# Changing a nanobody against limonene-1,2-epoxide hydrolase, mutant by mutant

The target is limonene-1,2-epoxide hydrolase from Sphingomonadales.

Target sequence, numbered from its first residue: MSAQRTVEDFLDAWSGGIDAIRCSFQGYFTDQTVWENVGMSTTVGAQQGLSIIDEFERTADMGAIIVDMMYIATDGNRVLTERIDRIMGKDGSEKLAIRLMGIFEVEGGKIVHWRDYFDTAPLTVSN

Starting nanobody, also numbered straight through from its first residue: EVQLVESGGGVVQPGGSLRLSCVASRIPASLLFMAWYRQTPGNQRDWLATIMFGDTKNYADSVKGRFTVSRDNAKNTVYLQMNSLRPEDTALYYCRDVFRLYWGQGTLVTVSS

Modelled complex:
């Protein structure tokens, strides 16, 4: 399975709901996978990553994540994405949309490193 | 290391009001995705209210209409305004950074009849 297909399958699973998101972390992460939300969090392994997912479910009523892929490119085992991650509530409403760039490193059909870089300008509302 | 500090707890009569504050060291309040929780002895911490990026807010049914979460970026502070307080609101109140999963030390609110 190509690095690009691995990342696309991982991200596409999130539209299937909270259980699909959890299964994707369990299936595509190793126990050494490093996931960084740059400037905000760093986790190692699926369990730590799922702790962030669980907090979003609790505090934002998250039911799914819809990924709008704008561009994707592959260089060897690295996959670069420009996307919008839309946090959808269980009621079907959009709670938050995050525009970001991400880089994934894939080995043997598993994500071993993942960094997301966020546009923070909309988050710093002045006045 | 990021630290969260709650303040503003105290003793208040039923029907009264309190405003709790949460300050995060080394993080602008504008970049905080922050949740308020409370805990009574022997129980799990209960989620109360969340302020998200762009000031989107979410509330637990038990406090909706009585509690309001807000942010003051100039003071680098997130607030929980608690109105119409009841004895069952007596608890230790925590703020939590949702991305970093950090807890503050807690601030005690006592509503005594």
């Amino acid at each position: 399975m190509s690095a690009q297909r691995t990342v696309e399958d991982f991200l596409d699973a999130w539209s299937g709901g909270i259980d699909a998101i959890r299964c994707s972390f369990q299936g595509y992460f190793t126990d050494q996978t490093v996931w960084e939300n740059v400037g905000m969090s760093t986790t190692v392994g699926a369990q730590q990553g799922l702790s962030i997912i669980d907090e979003f479910e609790r505090t934002a009523d998250m039911g799914a994540i819809i990924v709008d892929m704008m561009y994707i490119a592959t260089d060897g085992n690295r996959v670069l994405t420009e996307r919008i991650d839309r946090i959808m509530g269980k009621d079907g409403s959009e709670k938050l949309a995050i525009r970001l760039m991400g880089i994934f490193e894939v080995e043997g059909g598993k994500i071993v490193h993942w960094r997301d870089y966020f546009d923070t300008a909309p988050l710093t509302v002045s006045n | 290391e990021v630290q969260l500090v709650e303040s503003g707890g105290g003793v208040v009569q039923p029907g009264g009001s309190l405003r709790l504050s949460c300050v995060a060291s080394r993080i602008p309040a504008s970049l905080l995705f922050m949740a308020w929780y409370r805990q009574t002895p022997g129980n799990q911490r209960d989620w109360l209210a969340t302020i998200m990026f762009g000031d989107t807010k979410n509330y637990a049914d038990s406090v909706k209409g009585r509690f309001t979460v807000s942010r003051d970026n100039a003071k680098n502070t997130v607030y929980l305004q608690m109105n119409s307080l009841r004895p069952e609101d007596t608890a230790l109140y925590y703020c939590r950074d949702v991305f970093r999963l950090y807890w503050g030390q807690g601030t005690l609110v006592t509503v005594s009849s």

Nobody has made or tested any nanobody described here; the structures and the binding effects are all computed predictions.

## 1. Ala29Phe, Met52Phe, Gly54Asn

This mutant changes Ala29 in CDR1 and Met52 and Gly54 in CDR2 of the starting design, the first parent. It is predicted to bind worse, so the parent stays. Phe29 finds no steady partner, just like Ala29. Phe52 keeps Met52's contact with target Ala60 and adds Leu96, while Asn54 only grazes the target, as Gly54 did. Nearby, binder Phe53 lets go of Met40 and Leu101 of Ile52. The added bulk probably disturbs neighbors that were already well placed, though the three changes can't be separated.

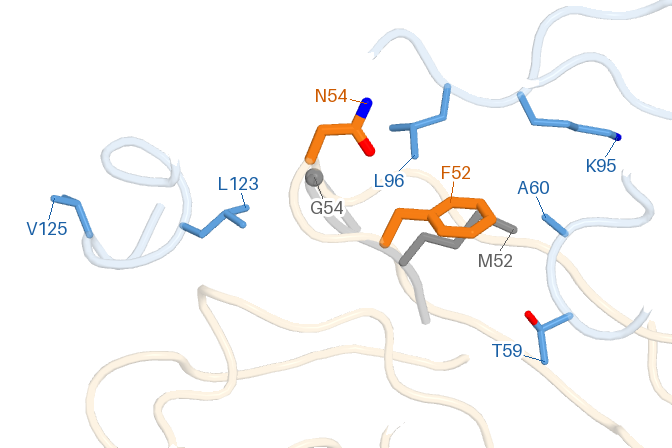
Close-up of Met52Phe and Gly54Asn, with the old side chains gray, the new ones orange and target residues including Ala60, Lys95, Leu96 and Leu123 blue. In every panel, a dashed line is a polar contact in that particular model; the text goes by what most predictions agree on, which may be fewer bonds.

## 2. Ala29Phe, Ser30Gly, Leu32Ile

All three changes sit in CDR1, and together they are computed to be unfavorable; the parent is kept. Ser30 rests on target Thr124, a contact Gly30 cannot keep. Phe29 now reaches Met40 and Thr120, and Ile32 reaches Met40 and Leu123, where the parent's residues had no steady contact. But the whole binder shifts: Phe33 trades Leu96 for Thr59, and Tyr37 leaves Arg58. The new local contacts probably don't repay what the shift costs elsewhere.

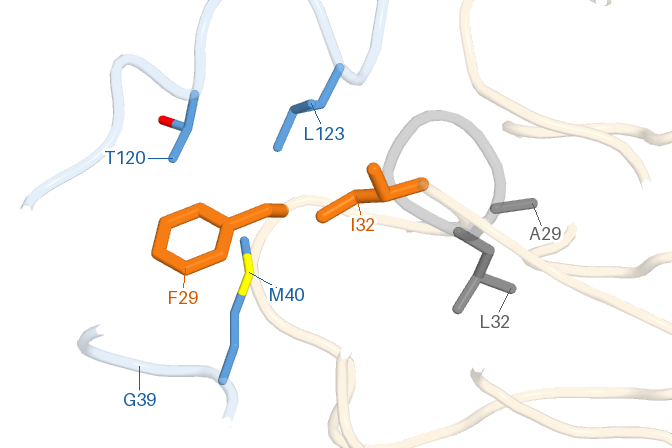
Close-up of Ala29Phe and Leu32Ile, the old binder laid onto the new pose, with target residues Gly39, Met40, Thr120 and Leu123.

## 3. Ser30Trp, Arg96Tyr, Phe99Leu

With one change in CDR1 and two in CDR3, this mutant's predicted affinity falls sharply, and the parent stands. Arg96 forms a salt bridge with target Glu55; Tyr96 still lies against Glu55 but has no charge to offer it. Leu99 keeps Met40 and Phe56 and gives up Asn37. Trp30, large as it is, merely brushes Leu123. Losing the charge pair is a likely part of the damage, but its share is unknown.

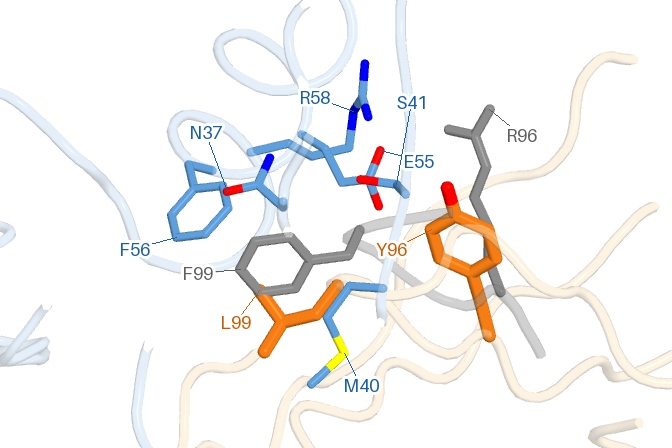
Close-up of Phe99Leu and Arg96Tyr, with target residues Asn37, Met40, Ser41, Glu55, Phe56 and Arg58.

## 4. Met52Phe

Here the CDR2 change from the first mutant is made alone, and the modelled interface deteriorates. The parent keeps its methionine. Both side chains rest on target Ala60, so the direct contact survives. The losses are next door: Ala35 no longer meets Thr59, and Phe53 no longer meets Met40. A stiff ring is probably harder to accommodate here than methionine's flexible chain.

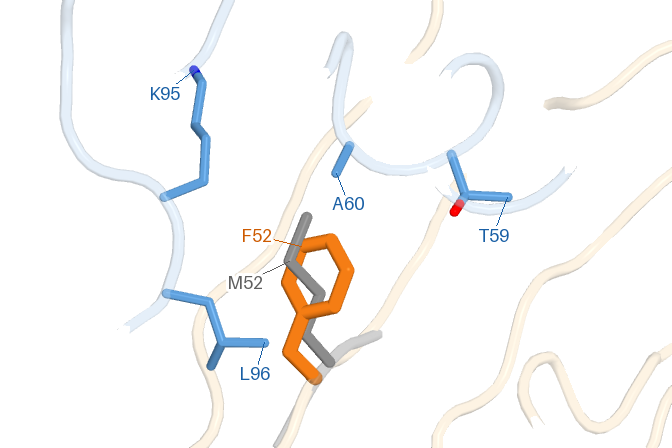
Close-up of Met52Phe, with target residues Thr59, Ala60, Lys95 and Leu96.

## 5. Phe99Leu

This single CDR3 change is predicted to diminish binding, and Phe99 remains in the parent. The phenylalanine lies against target Asn37, Met40 and Phe56. Leu99 holds on to Met40 and Phe56, and its backbone gains a hydrogen bond to Ser41, but Asn37 is lost. Binder Phe53 also gives up Met40 and Leu123. Leucine is smaller and has no aromatic ring, so it probably fills this greasy spot less well.

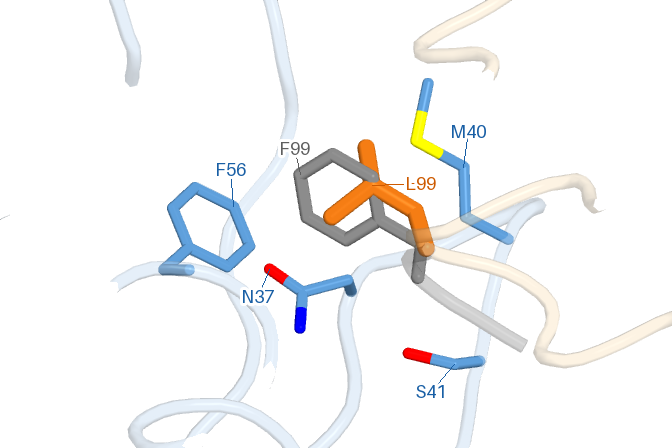
Close-up of Phe99Leu, with target residues Asn37, Met40, Ser41 and Phe56.

## 6. Phe53Ile, Gly54Asn

These neighboring CDR2 changes are, as a pair, predicted to bind worse, and neither is carried forward. Phe53 spans target Met40, Leu96 and Leu123; Ile53 keeps only Leu96. Asn54 does gain something, as its side chain hydrogen-bonds to the backbone of Lys95, which Gly54 could not do. The binder also shifts, and Arg96 loses its packing against Glu55. The contacts show a trade without proving which part of it matters most.

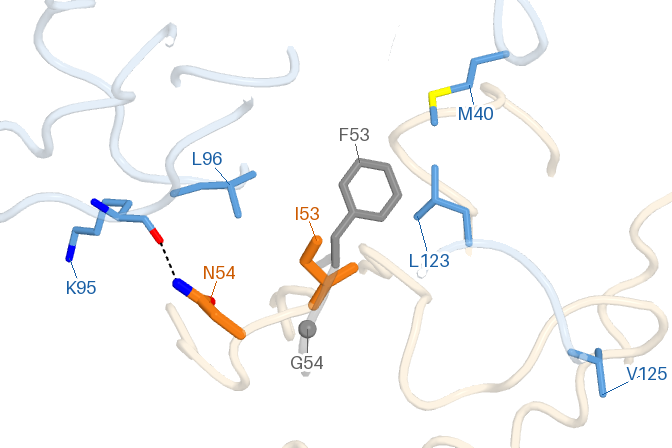
Close-up of Phe53Ile and Gly54Asn, with target residues Met40, Lys95, Leu96, Leu123 and Val125.

## 7. Phe33Leu, Phe99Tyr

One change is in CDR1, the other in CDR3, and the pair is computed to be strongly unfavorable. The parent is unchanged. Its Phe33 rests on target Phe56 and Leu96, and its Phe99 on Asn37, Met40 and Phe56. For the mutant, the model settles on no trustworthy placement, so there are no new contacts to read. Tyrosine's hydroxyl may sit poorly among such greasy neighbors, but nothing here tests that or separates the two changes.

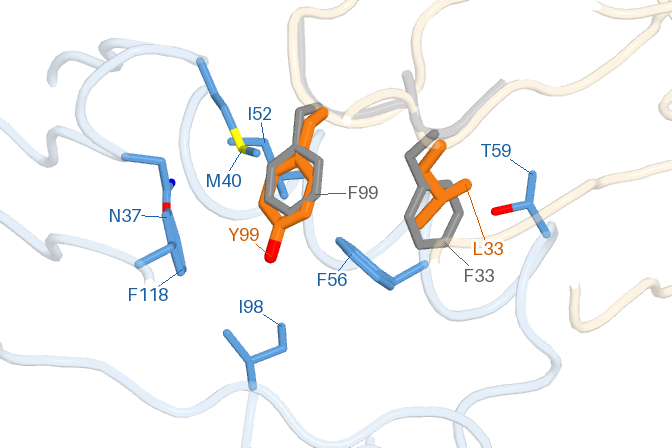
Close-up of Phe99Tyr and Phe33Leu, with target residues including Asn37, Met40, Phe56, Thr59 and Ile98.

## 8. Val98Gly

This CDR3 mutant is predicted to bind worse, leaving Val98 in the parent. The valine sits against target Glu55, Phe56 and Thr59, while Gly98 only skims Ile52 and Glu55. Leu32 picks up Met40 and Thr120, and Met52 picks up Phe56, yet Phe33 loses Leu96. The simplest reading is that glycine, having no side chain, leaves a gap where valine filled the space.

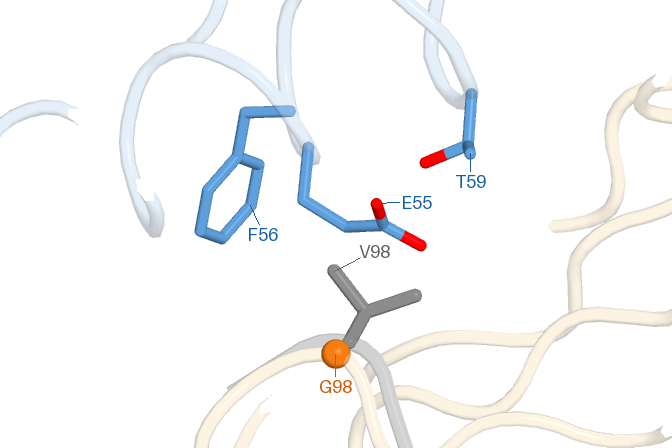
Close-up of Val98Gly, with target residues Glu55, Phe56 and Thr59.

## 9. Ser30Gly, Phe53Ile, Gly54Asn

This mutant joins a CDR1 change to two in CDR2, and its predicted affinity rises. It becomes the new parent, carrying all three changes. Ile53 lies against target Leu123, and the side chain of Asn54 hydrogen-bonds to the backbone of Lys95 while resting on Leu96. The pose shifts, bringing Leu32 to Met40, Phe33 to Thr59 and Met52 to Lys95. The sixth mutant had the same CDR2 pair without Gly30 and came out worse, so Ser30Gly makes the difference in this setting. Gly30 itself touches nothing steadily, so its benefit must be indirect, perhaps through the small, flexible residue letting the loop settle differently.

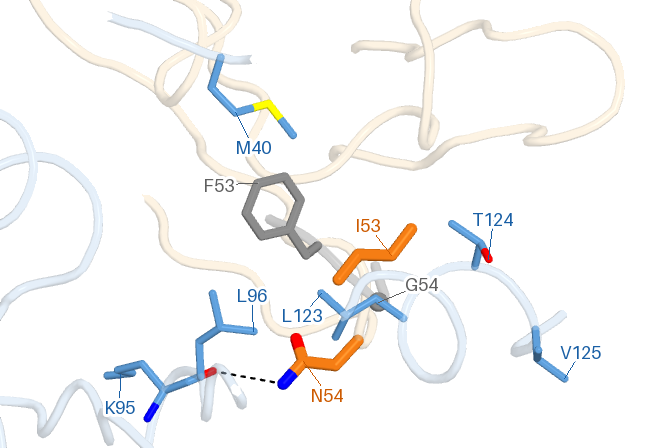
Close-up of Phe53Ile and Gly54Asn, with target residues Met40, Lys95, Leu96, Leu123, Thr124 and Val125.

## 10. Thr56Glu, Leu101Thr

Changing CDR2 and CDR3 together, this mutant is predicted to bind far worse, and the parent holds. The side chain of Thr56 hydrogen-bonds to the backbone of target Lys95 and rests against that residue. Glu56 only grazes it, despite the opposite charge. Leu101 packs against Ser41 and Ile52, whereas Thr101 just brushes Ser41. A smaller, more polar side chain is probably a poor partner for Ile52, but the two changes remain tangled.

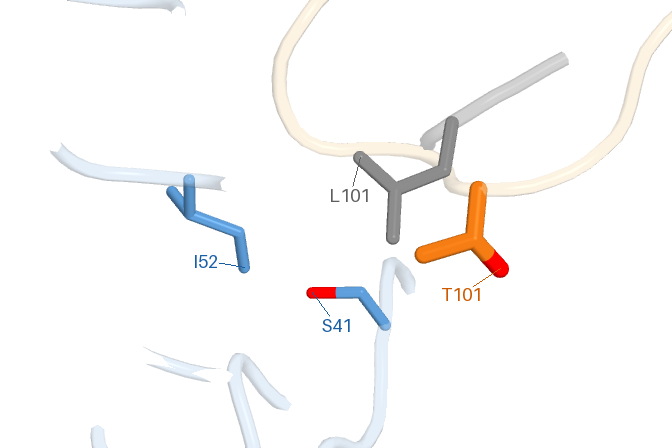
Close-up of Leu101Thr, with target residues Ser41 and Ile52.

## 11. Phe99Leu

The CDR3 change from the fifth mutant returns in the newer parent, and again it is computed to be unfavorable. Phe99 stays. In this parent, it lies against target Phe56 and Ile98, and its backbone hydrogen-bonds to Ser41. Leu99 keeps only Phe56. As before, the loss of ring and bulk probably explains the weaker fit.

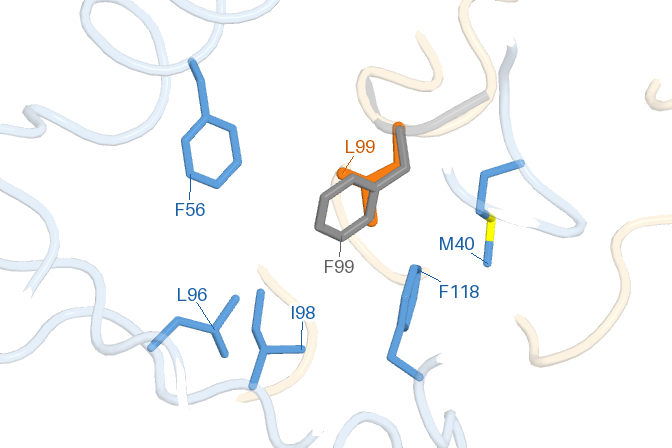
Close-up of Phe99Leu, with target residues Met40, Phe56, Leu96, Ile98 and Phe118.

## 12. Met52Phe

This CDR2 change also gets a second hearing alone, and is predicted to diminish binding once more. The parent keeps Met52. Both the methionine and the phenylalanine rest on target Ala60, Lys95 and Leu96, so the direct contacts are the same. The only listed loss is Leu101's hold on Ile52. That is thin evidence, though it fits the idea that the stiffer ring disturbs its surroundings.

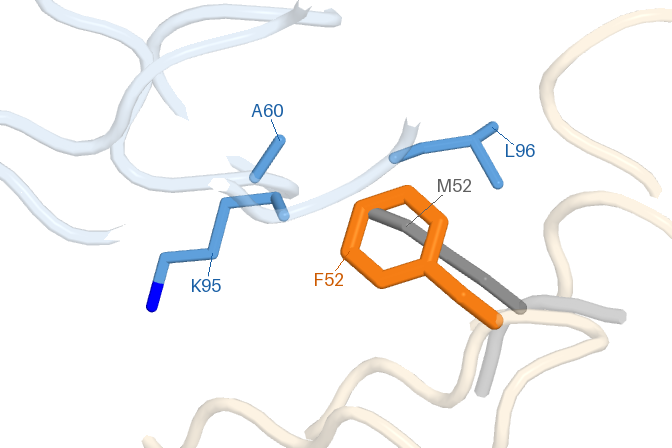
Close-up of Met52Phe, with target residues Ala60, Lys95 and Leu96.

## 13. Phe33Trp, Met52Lys, Thr56Ser

With one change in CDR1 and two in CDR2, the modelled interface deteriorates badly, and none of the three is kept. In the parent, Phe33 meets target Phe56, Thr59 and Ala60, Met52 meets Ala60, Lys95 and Leu96, and the side chain of Thr56 hydrogen-bonds to the backbone of Lys95. The mutant has no reliably modelled placement to compare. Lys52 would bring a positive charge toward the target's own Lys95, a plausible source of trouble, but the blame can't be divided.

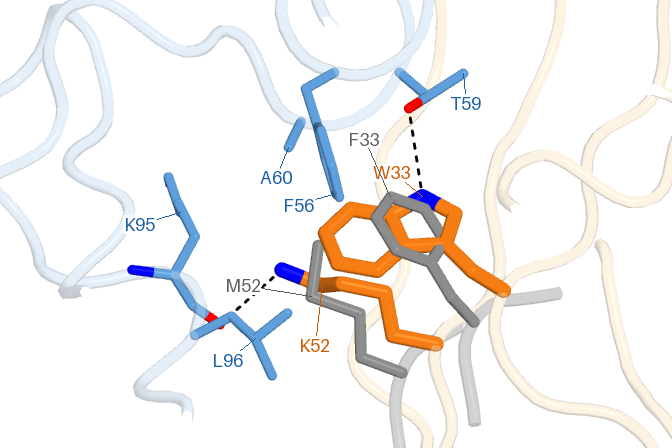
Close-up of Phe33Trp and Met52Lys, with target residues Phe56, Thr59, Ala60, Lys95 and Leu96.

## 14. Pro28Gly

This single change near the start of CDR1 is predicted to boost binding, and Gly28 passes into the new parent. Neither the proline nor the glycine has a steady contact with the target, so the contacts don't explain the gain. Glycine is much more flexible than proline, and an easier loop shape is one possible reason.

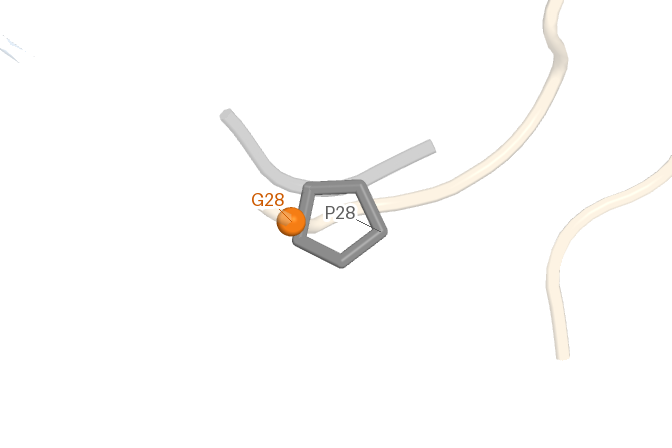
Close-up of Pro28Gly, with no target residue close enough to be drawn.

## 15. Ala29Phe

Tried alone in CDR1, this change is predicted to bind worse, and Ala29 stays in the parent. The alanine lightly grazes target Thr120, while Phe29 has no steady contact at all. Ile53 gains Thr124, evidently too little to compensate. A large greasy ring without a partner probably brings bulk and no benefit.

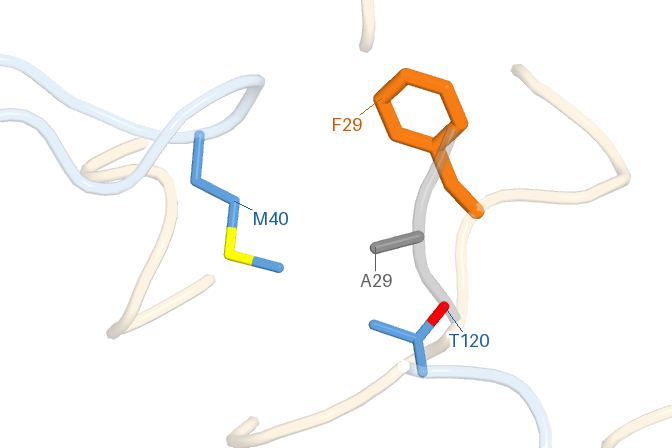
Close-up of Ala29Phe, with target residues Met40 and Thr120.

## 16. Leu32Phe, Thr50Lys, Leu101Phe

This mutant changes one residue in each CDR, and its predicted affinity falls steeply; the parent survives intact. There, Leu32 rests on target Met40 and Phe118, the side chain of Thr50 hydrogen-bonds to the backbone of Thr59, and Leu101 lies against Ser41 and Ile52. The mutant yields no dependable pose. All three new side chains are larger than the old, so crowding is a fair guess, with no way to tell which one matters.

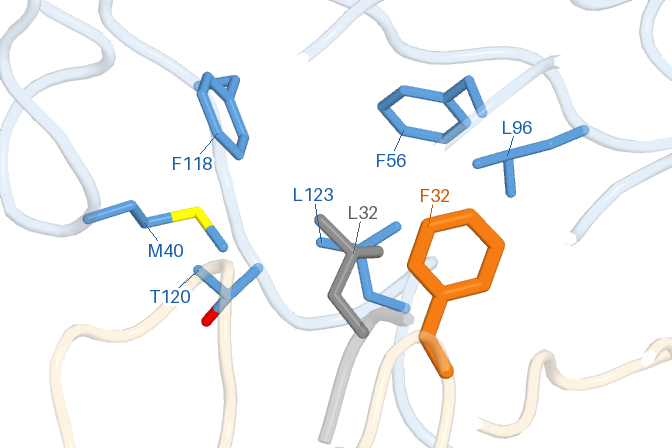
Close-up of Leu32Phe, with target residues Met40, Phe56, Leu96, Phe118, Thr120 and Leu123.

## 17. Arg96Leu, Leu101Ile

Both changes are in CDR3, and together they are computed to be highly unfavorable, so the parent is retained. Arg96 forms a salt bridge with target Glu55. Leu96 still touches Glu55 but cannot pair with its charge, which is the likeliest cost. Ile101 keeps Ile52 and drops Ser41. In CDR2, Asn58 also loses its contacts with Ala60, including a side-chain hydrogen bond to the backbone there.

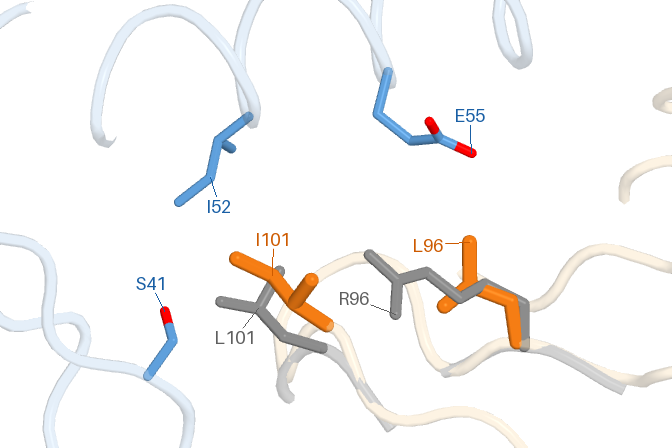
Close-up of Leu101Ile and Arg96Leu, with target residues Ser41, Ile52 and Glu55.

## 18. Phe33Tyr, Thr56Val

One change in CDR1 and one in CDR2 give a mutant that is predicted to bind better, and both enter the parent. Tyr33 keeps target Phe56 and gains a hydrogen bond to Thr59, though it leaves Ala60. Val56 still rests on Lys95 but gives up Thr56's hydrogen bond to the backbone there. Leu32 gains Leu96, while Met52 loses Ala60 and Lys95. Tyrosine probably suits this spot by offering both a ring and a polar group, but the pair was never split.

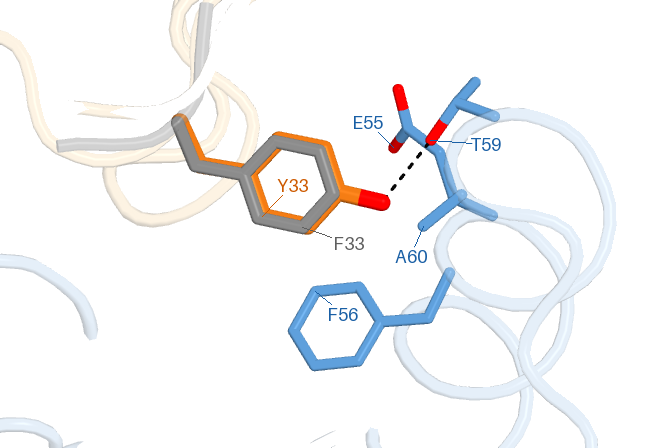
Close-up of Phe33Tyr, with target residues Glu55, Phe56, Thr59 and Ala60.

## The overall best

The last mutant is the best design, predicted to bind far better than the starting one. It carries Pro28Gly, Ser30Gly, Phe33Tyr, Phe53Ile, Gly54Asn and Thr56Val.

Final nanobody sequence: EVQLVESGGGVVQPGGSLRLSCVASRIGAGLLYMAWYRQTPGNQRDWLATIMINDVKNYADSVKGRFTVSRDNAKNTVYLQMNSLRPEDTALYYCRDVFRLYWGQGTLVTVSS

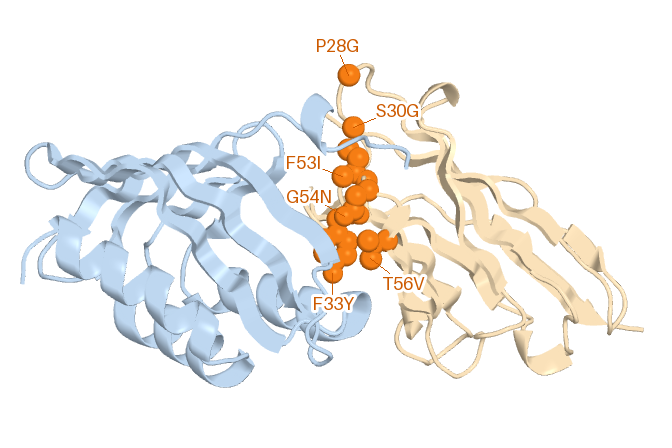
The whole final complex, target pale blue and binder pale orange, with the side chains that differ from the start as orange spheres.

## What this target wants from a binder

The predictions favor a greasy CDR3 with one positive charge. Phe99 is the best-supported position: it sits among target Met40, Phe56 and Ile98, and leucine is worse there in both parents. Val98 fills space against Glu55 and Phe56 that glycine leaves empty. Arg96 pairs with Glu55, and both uncharged replacements appear in mutants that fare far worse, always with other changes. Leu101, against Ser41 and Ile52, looks similarly sensitive, with the same caveat.

In CDR2, position 52 favors a flexible, uncharged side chain: methionine beats phenylalanine in both direct comparisons, and lysine appears only in a failed trio. Thr50 and Asn58 offer side-chain hydrogen bonds to the target's backbone, at Thr59 and Ala60. Ile53, Asn54 and Val56 belong to the best design, but the first two help only alongside Gly30, and Val56 is known only together with Tyr33.

In CDR1, the predictions favor a ring with a polar group at 33, next to Phe56 and Thr59, and leucine at 32, near Met40, Leu96 and Phe118. Glycine at 28 helps by itself, and at 30 it helps alongside Ile53 and Asn54, though neither touches the target steadily. Position 29 is best left small.

What to avoid, then, is trimming the greasy CDR3 side chains, removing the charge that faces Glu55, or adding bulk at 29 or 52. Extra contacts alone are a poor guide: several mutants gain some and are still predicted to bind worse.